A Nanobody on the Helical Face of FliT

The surface we are looking at is one broad face of FliT, a flagellar protein, here from Nitrosomonadales. FliT is best known as a chaperone in flagellum assembly. The face is mostly helical and mixes several characters. There is a greasy stretch with M85, L88, L91 and M92, two tryptophans (W29 and W84), and a patch where M17, M20, I77 and I81 sit among the charged residues E36, D74 and R78. A loop at the far end adds Y108, R109 and M110.

The binder is a nanobody, and all three of its CDR loops touch this face. In the starting design, CDR2 does much of the work: R50 reaches M85, N86 and S89, F52 lies against W29, I81, W84, M85, L88 and Y108, and R55 forms salt bridges with E36 and D74. CDR1 offers K32, paired with D30. CDR3 adds N97, I99, L106 and A108 along the greasy stretch, and R101 near the end loop.

Every structure and every verdict here is a computed opinion about the interface; nothing was measured at the bench. Residues are numbered straight along each chain as shown.

Target, FliT: MESQNLIQEYTALAALMSQMLGAAQQNDWDKVSALEVAYLAKMNQIKVQENTVKLGDALKSQKKVIIQQILADDHAIRSLIHPWMNKLSQLMQPHQSQAMQTKLNNAYRM
Starting nanobody: QVQLQESGGGLVQPGGSLRLSCTASESSSSIKLMGWYRQISGKERELVARIFKARGYTDYSDSVKGRFTITRDNTKNTVYLQMNSLKRGDTAVYYCNAIVRVRGQLIAIWGQGTQVTVSS

This is the structural model for those sequences.
Amino acid sequence: MESQNLIQEYTALAALMSQMLGAAQQNDWDKVSALEVAYLAKMNQIKVQENTVKLGDALKSQKKVIIQQILADDHAIRSLIHPWMNKLSQLMQPHQSQAMQTKLNNAYRM
Amino acid sequence: QVQLQESGGGLVQPGGSLRLSCTASESSSSIKLMGWYRQISGKERELVARIFKARGYTDYSDSVKGRFTITRDNTKNTVYLQMNSLKRGDTAVYYCNAIVRVRGQLIAIWGQGTQVTVSS
């Protein structure tokens, strides 16, 4: 069913955002960026499919739940970014301790 | 070595606009955080705006929020600061900054600074 395929695509989109959250929790920000490329590509595919597919009420409800999960994970990722930006910005302070420098270098994963 | 090249400063009337540019000499994959700081005469450098590599997440100081916009062009390794509705209190030297990973070490790199003067 084309409608079920669209729901499966939203499910795959949610899986990408969940993987992004997992990477962010591990301070693997390069992996977050790579997953975002895949996320945006899937979003574009979904946008095209939605032009030709109409969902019934049950599938609209499934879509709503999936989108709510995506938004919750997105919010969690954003909640991690701001404190991390503050930590990185400490590298700009001229009197920063050697221990702080080492901690930041070790915490930011490739 | 990563180096930053700034441009776009100048003299502008209150209410006017300027756009600052900062281009990094290395690929964007090594750059984790870029932003703009400013030094108002007699004060310490202060954050204006920054953009994180992941998600393109942006952050602004309260004094510029709604007037300034930071954007990044990853294909050109360039960040821009669009400054609208400029006020006399925005007069400062504006510095581009980047946090980069070089051989496994995070380091801070600064541009040379560009003067922005808001005066009638």

Each mutant is compared with the parent, meaning the best design so far. The starting nanobody is the first parent.

1. The first mutant carries one edit in CDR2, A54→N. It is predicted to be unfavorable for binding, so the parent stays. The parent's A54 is a small side chain resting against the target's W29 and V32. N54 gains hydrogen bonds to the backbone of W29 and to S33, but gives up V32, and neighboring F52 and R55 each lose a contact. A plausible reading is that the new polar bonds don't repay the lost greasy contact.

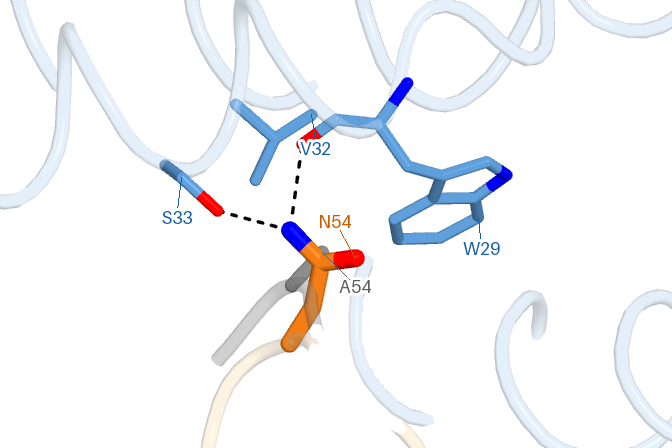
Close-up of A54→N with the target's W29, V32 and S33; the old side chain is gray, the new one orange and the target's residues blue. Each close-up shows one of several predicted models, with close polar atoms joined by dashes; a bond that most other predictions lack is treated as absent in the text.

2. Next is S29→E, in CDR1. With this edit, predicted contact with the target should persist essentially unchanged, and the parent is kept. Neither the serine nor the glutamate holds a lasting contact with FliT. The one recorded gain is elsewhere, where the binder's L106 now touches L104. The likely reason for the flat result is simply that position 29 sits away from the target, so even a new negative charge has little to act on.

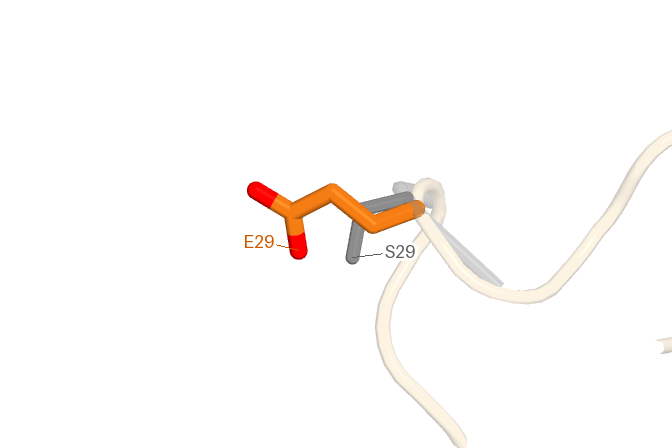
Close-up of S29→E, with no target residue near enough to be drawn.

3. Still in CDR1, the edit is K32→N. Predicted binding improves over the parent, so N32 is carried forward. The old K32 makes a salt bridge with the target's D30 and lies against Y108. N32 drops the salt bridge, stays against Y108 and adds a hydrogen bond to it. Contacts from F52, R55 and D59 also thin out, so the tally doesn't explain the gain. Perhaps a shorter, uncharged polar group suits the tyrosine better, but that is a guess.

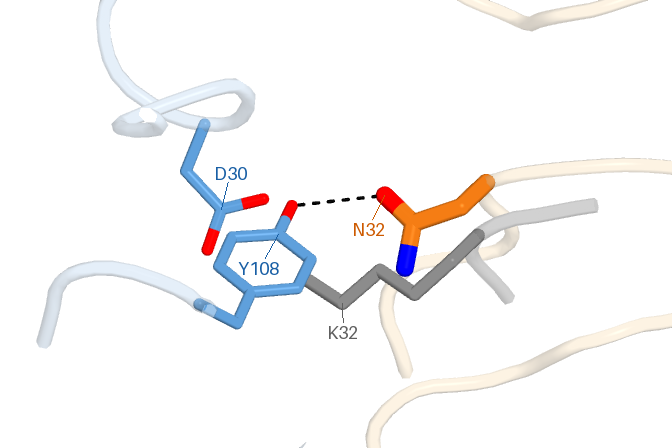
Close-up of K32→N with the target's D30 and Y108.

4. Now a change of character in CDR2: R55→F. The mutant is expected to bind the target more avidly than the parent, and F55 is carried forward. R55 makes salt bridges with the target's E36 and D74, but it also sits near R78, a like charge. F55 gives up those salt bridges and spreads over M17, M20, I77 and I81, as well as the flanks of E36, D74 and R78. Its backbone hydrogen bond to E36 survives. The likely reason is that a greasy ring suits this methionine- and isoleucine-rich patch better than a charge does.

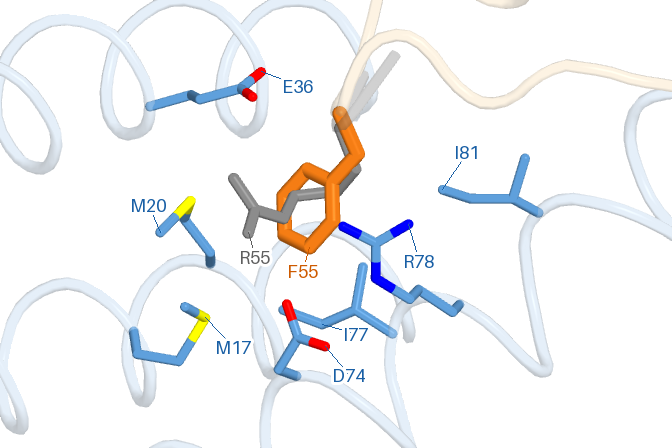
Close-up of R55→F with the target's M17, M20, E36, D74, I77, R78 and I81.

5. Over to CDR3, with G104→S. This mutant probably binds about as strongly as the parent, by the model's reckoning, and the parent stays. Both the glycine and the serine only graze the target's N105. The binder's R101 picks up a contact with M110, yet the prediction hardly moves. With so little contact at 104, a small hydroxyl probably has little to offer.

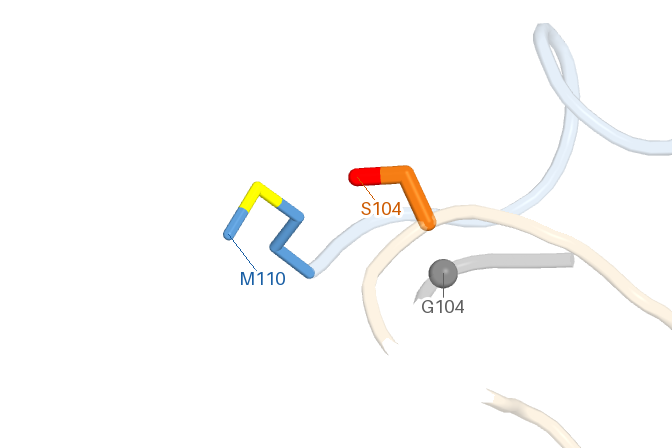
Close-up of G104→S with the target's M110.

6. Also in CDR3, A108→Q. This one is predicted to be unfavorable for binding, and the parent is retained. A108 is a small side chain against the target's L91. Q108 hydrogen-bonds to the backbone of L91 and M92 and rests on M92, so it actually gains contacts. They don't account for the loss. One inference is that a longer, polar side chain is costly to place against such a greasy stretch.

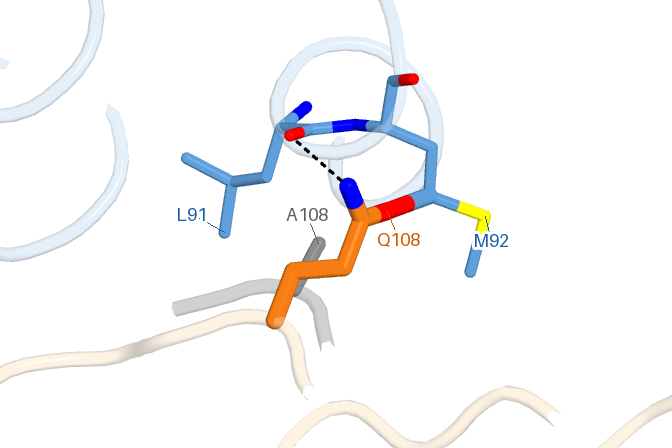
Close-up of A108→Q with the target's L91 and M92.

7. Back in CDR2, F52→M. When this edit is applied, contact with the target should weaken badly; the predicted loss is large, and the parent stays. F52 lies against the target's W29, I81, W84 and M85. M52 keeps both tryptophans and M85 but loses I81, and the binder's F55 lets go of M17. Both side chains are greasy, so the likely difference is the flat aromatic ring, which methionine lacks.

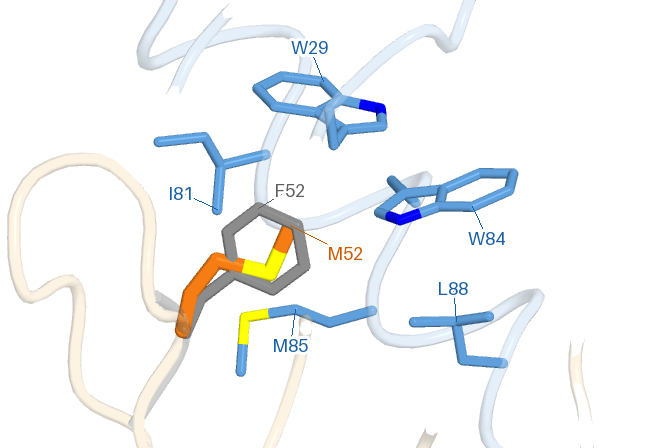
Close-up of F52→M with the target's W29, I81, W84, M85 and L88.

8. In CDR3 again, Q105→E. Predicted binding holds steady versus the parent, which is kept. Q105 makes only marginal contact with the target's Q101 and N105, and E105 makes none that lasts. The side chain was probably contributing little, so there was little to lose.

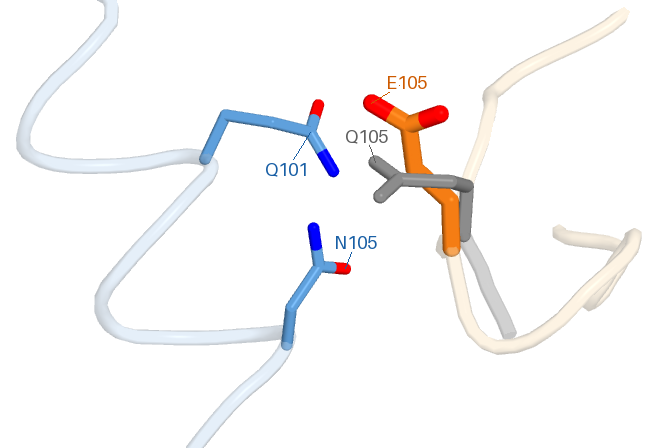
Close-up of Q105→E with the target's Q101 and N105.

9. Position 104 returns, this time as G104→K. The mutant should bind the target about as avidly as the parent, according to the model, and the edit isn't kept. K104, like the glycine, only skims N105, while R101 again gains M110. A long positive side chain appears to matter as little here as a serine, presumably because it finds no firm partner.

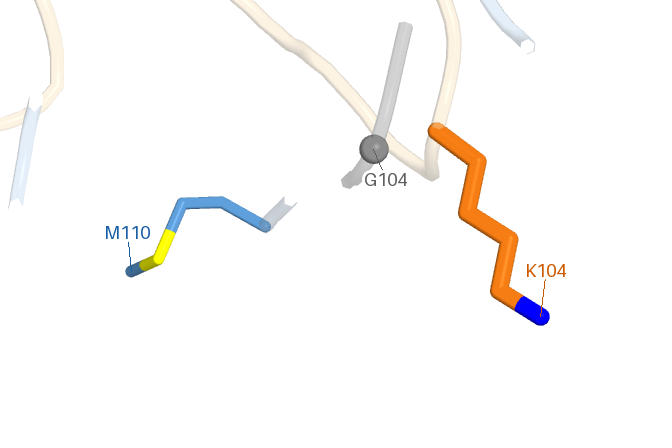
Close-up of G104→K with the target's M110.

10. Four edits now arrive together: F52→W and Y57→V in CDR2, R101→Y and G104→D in CDR3. This mutant probably binds more strongly than the parent, by prediction, and all four are carried forward. W52 keeps every contact of F52 and adds the target's L88. V57 holds the same neighbors as the tyrosine: I81, H82 and M85. Y101 stays on Y108 and adds M110, while D104 still only brushes N105. Elsewhere, F55 gains V32, and L106 gains L88 and L91. Added greasy and aromatic contact may be the reason, but no single edit can claim the credit.

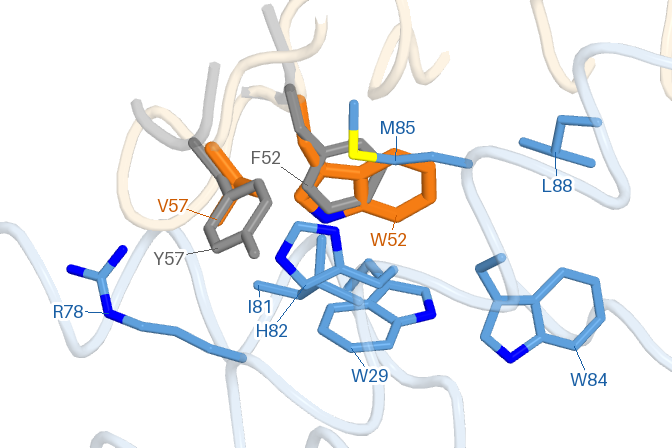
Close-up of F52→W and Y57→V with the target's W29, R78, I81, H82, W84, M85 and L88.

11. With the new parent in place, A54→N is tried again. It is once more predicted to be unfavorable for binding, and the parent stays. N54 hydrogen-bonds to the backbone of W29 and to S33, and it touches V32, where the alanine made only light contact. K53 even gains a salt bridge with D30, though S30 loses its hydrogen bond to that same residue. The contacts alone don't explain the loss. Perhaps the cost lies in fitting a larger polar group into a spot that held a small one.

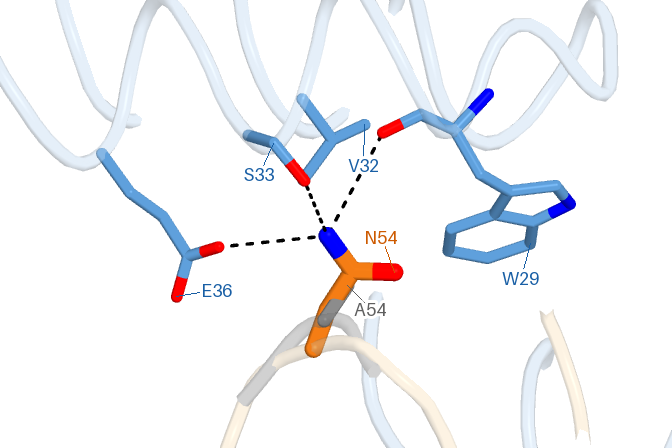
Close-up of A54→N in the newer parent, with the target's W29, V32, S33 and E36.

12. Position 108 also returns, as A108→F. When this edit is applied, contact with the target should weaken, so the alanine remains. F108 touches both L91 and M92, one more than A108 does, but the binder's I99 loses L91. Glutamine was polar and phenylalanine is greasy, yet both are predicted to do worse. What they share is size, so the space here is probably tight.

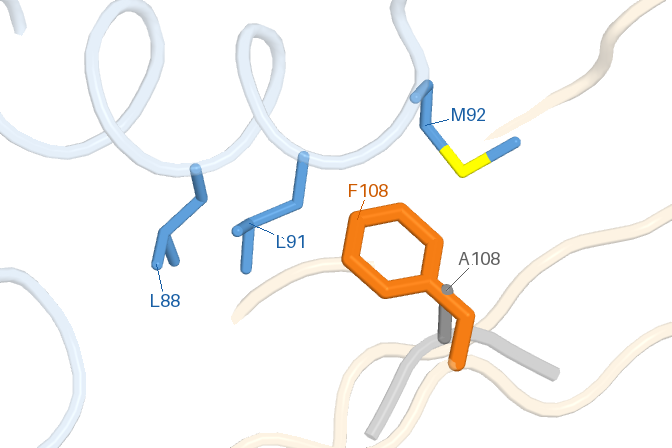
Close-up of A108→F with the target's L88, L91 and M92.

13. Another group of four: W52→F, F55→Y, Y101→D and D104→E. Predicted binding deteriorates sharply versus the parent, which is kept. F52 holds the same target neighbors as W52. Y55 gains a hydrogen bond to D74 but loses M17, V32 and its packing against E36. D101 trades the M110 contact for a hydrogen bond to Y108, and E104 stays peripheral. R50 also loses its bond to the backbone of M85. Putting polar groups where greasy contacts were may be part of the cost, but the edits can't be separated.

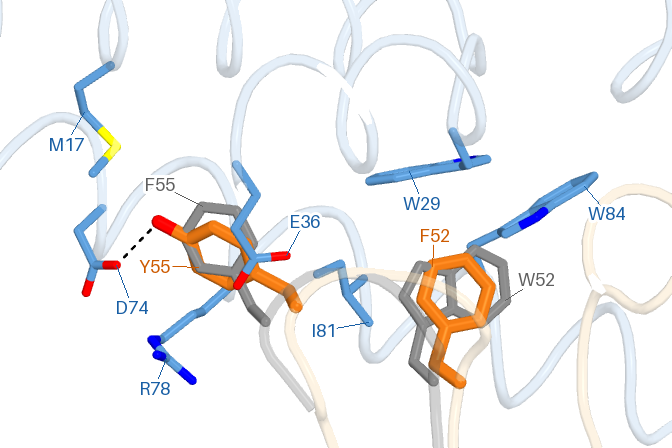
Close-up of F55→Y and W52→F with the target's M17, W29, E36, D74, R78, I81 and W84.

14. Position 55 alone this time, F55→E. The mutant is expected to bind the target far less avidly than the parent, which stays. F55 covers M17, M20, I77 and I81 among others. For E55 the model can't settle on a reliable placement, so there are no new contacts to compare. The likely trouble is a negative charge set beside the target's E36 and D74, on a patch that also offers plenty of grease.

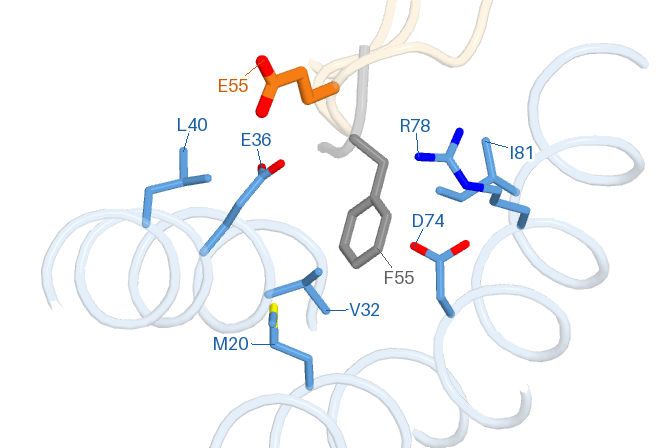
Close-up of F55→E, laid onto the earlier design's pose, with the target's M20, V32, E36, L40, D74, R78 and I81.

15. Four more edits together: K53→G, F55→W and D59→E in CDR2, and Y101→W in CDR3. This mutant probably binds much less strongly, by prediction, and none of the four is kept. W55 gains Y39 and a hydrogen bond to D74 but loses V32. E59 gains a hydrogen bond to H82. G53 gives up most of the contact K53 had with S33, and W101 swaps M110 for N105 and R109. R50 loses the backbone of M85, and L106 loses L91. Extra aromatic bulk may disturb the fit, though the group hides which edit matters.

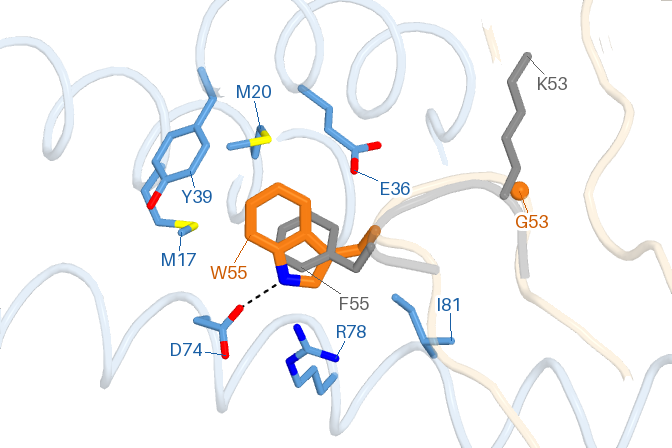
Close-up of F55→W and K53→G with the target's M17, M20, E36, Y39, D74, R78 and I81.

16. A gentle edit in CDR2, R50→K. It is predicted to be neutral for binding, and the parent stays. R50 hydrogen-bonds to N86, S89 and the backbone of M85. K50 keeps N86, S89 and its contact with M85, losing only the backbone bond. The positive charge and most of the polar contacts survive, which probably explains the even result.

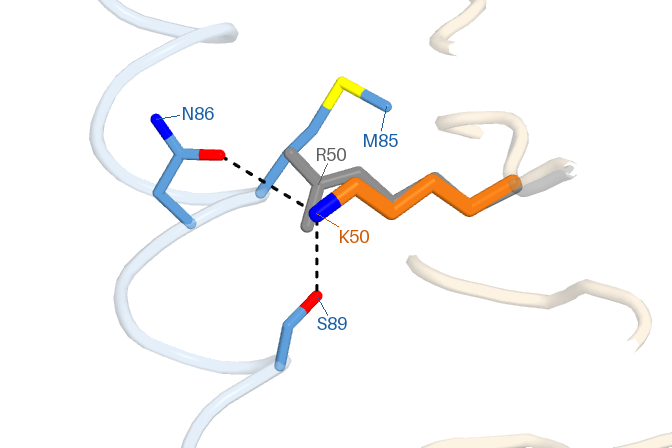
Close-up of R50→K with the target's M85, N86 and S89.

17. Now F55→W by itself. When this edit is applied, contact with the target should weaken, and F55 remains. W55 still reaches M17, M20, V32, E36, I77 and R78, and it adds a hydrogen bond to D74, but it loses I81. Tryptophan is greasy and aromatic too, so the likely issue is its greater size in a patch that phenylalanine already fills.

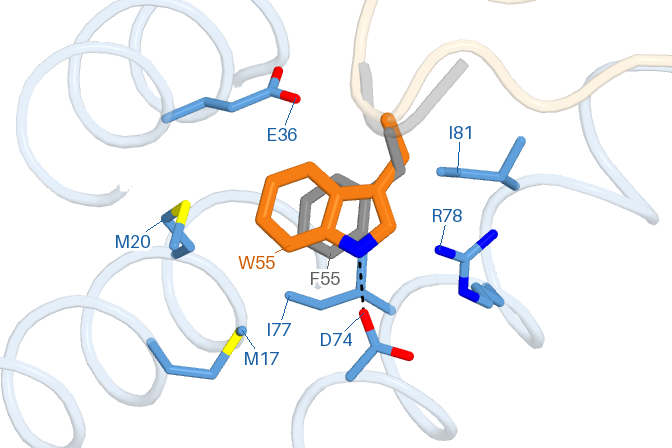
Close-up of F55→W with the target's M17, M20, E36, D74, I77, R78 and I81.

18. Finally in CDR3, I99→V. Predicted binding holds steady versus the parent, so the isoleucine stays. I99 touches L88, L91 and M92, while V99 keeps only L88. A108 picks up M92, and L106 loses L91. Valine is just slightly smaller and equally greasy, which may be why the change costs so little.

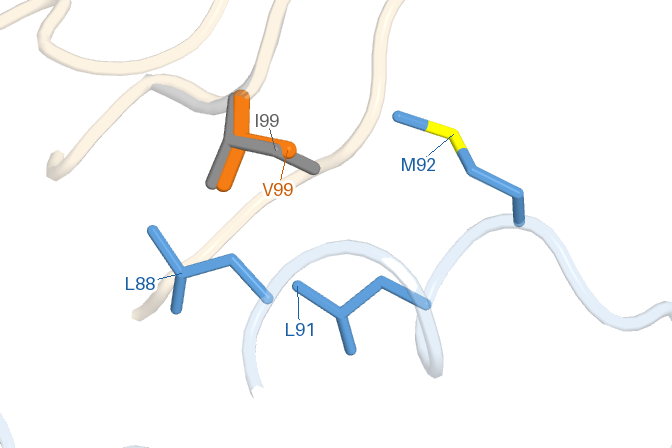
Close-up of I99→V with the target's L88, L91 and M92.

The overall best is therefore the parent set by mutant 10. It carries K32→N, R55→F, F52→W, Y57→V, R101→Y and G104→D, and it is predicted to bind far better than the starting nanobody.

Final nanobody: QVQLQESGGGLVQPGGSLRLSCTASESSSSINLMGWYRQISGKERELVARIWKAFGVTDYSDSVKGRFTITRDNTKNTVYLQMNSLKRGDTAVYYCNAIVYVRDQLIAIWGQGTQVTVSS

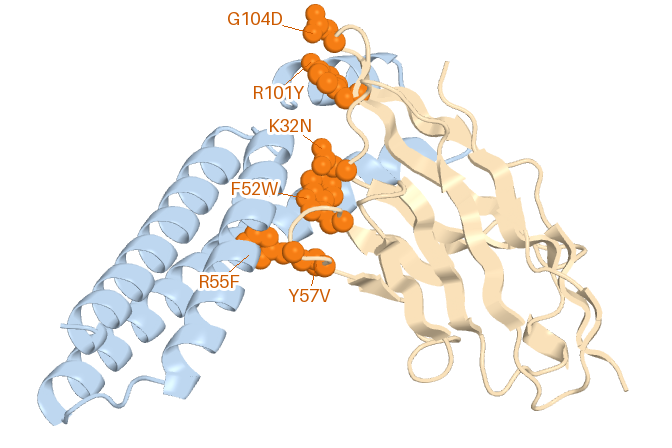
The whole final complex, with the target pale blue, the binder pale orange and the side chains that differ from the start as orange spheres.

So what does this face of FliT want from a binder? The predictions favor CDR2 as the anchor, and position 55 gives the clearest lesson. Phenylalanine is preferred there over arginine, glutamate and tryptophan, each tested alone. It covers M17, M20, I77 and I81 while its backbone holds E36. Tyrosine appeared only in a losing group, so its own effect stays open.

At position 52, keep a large aromatic against W29, I81, W84 and M85. Methionine is predicted to be much worse than phenylalanine. Tryptophan sits in the best design, but it was never separated from its companion edits.

Positions 54 and 108 favor a small alanine. Asparagine at 54, and glutamine or phenylalanine at 108, are all predicted to hurt, even where they add contacts. That is worth remembering: a new hydrogen bond isn't automatically a gain.

At position 32, asparagine near Y108 is favored over lysine, salt bridge and all. Position 50 wants a positive, hydrogen-bonding side chain facing N86 and S89, and arginine and lysine look equivalent. Position 99 wants a greasy branched side chain, with isoleucine and valine about even.

Tyrosine at 101 and valine at 57 belong to the best design, but their separate worth is unknown. Positions 29, 104 and 105 tolerate the single edits tried and offer little leverage. The predictions favor spending effort on the CDR2 anchor, and avoiding charge at 55 and bulk at 54 and 108.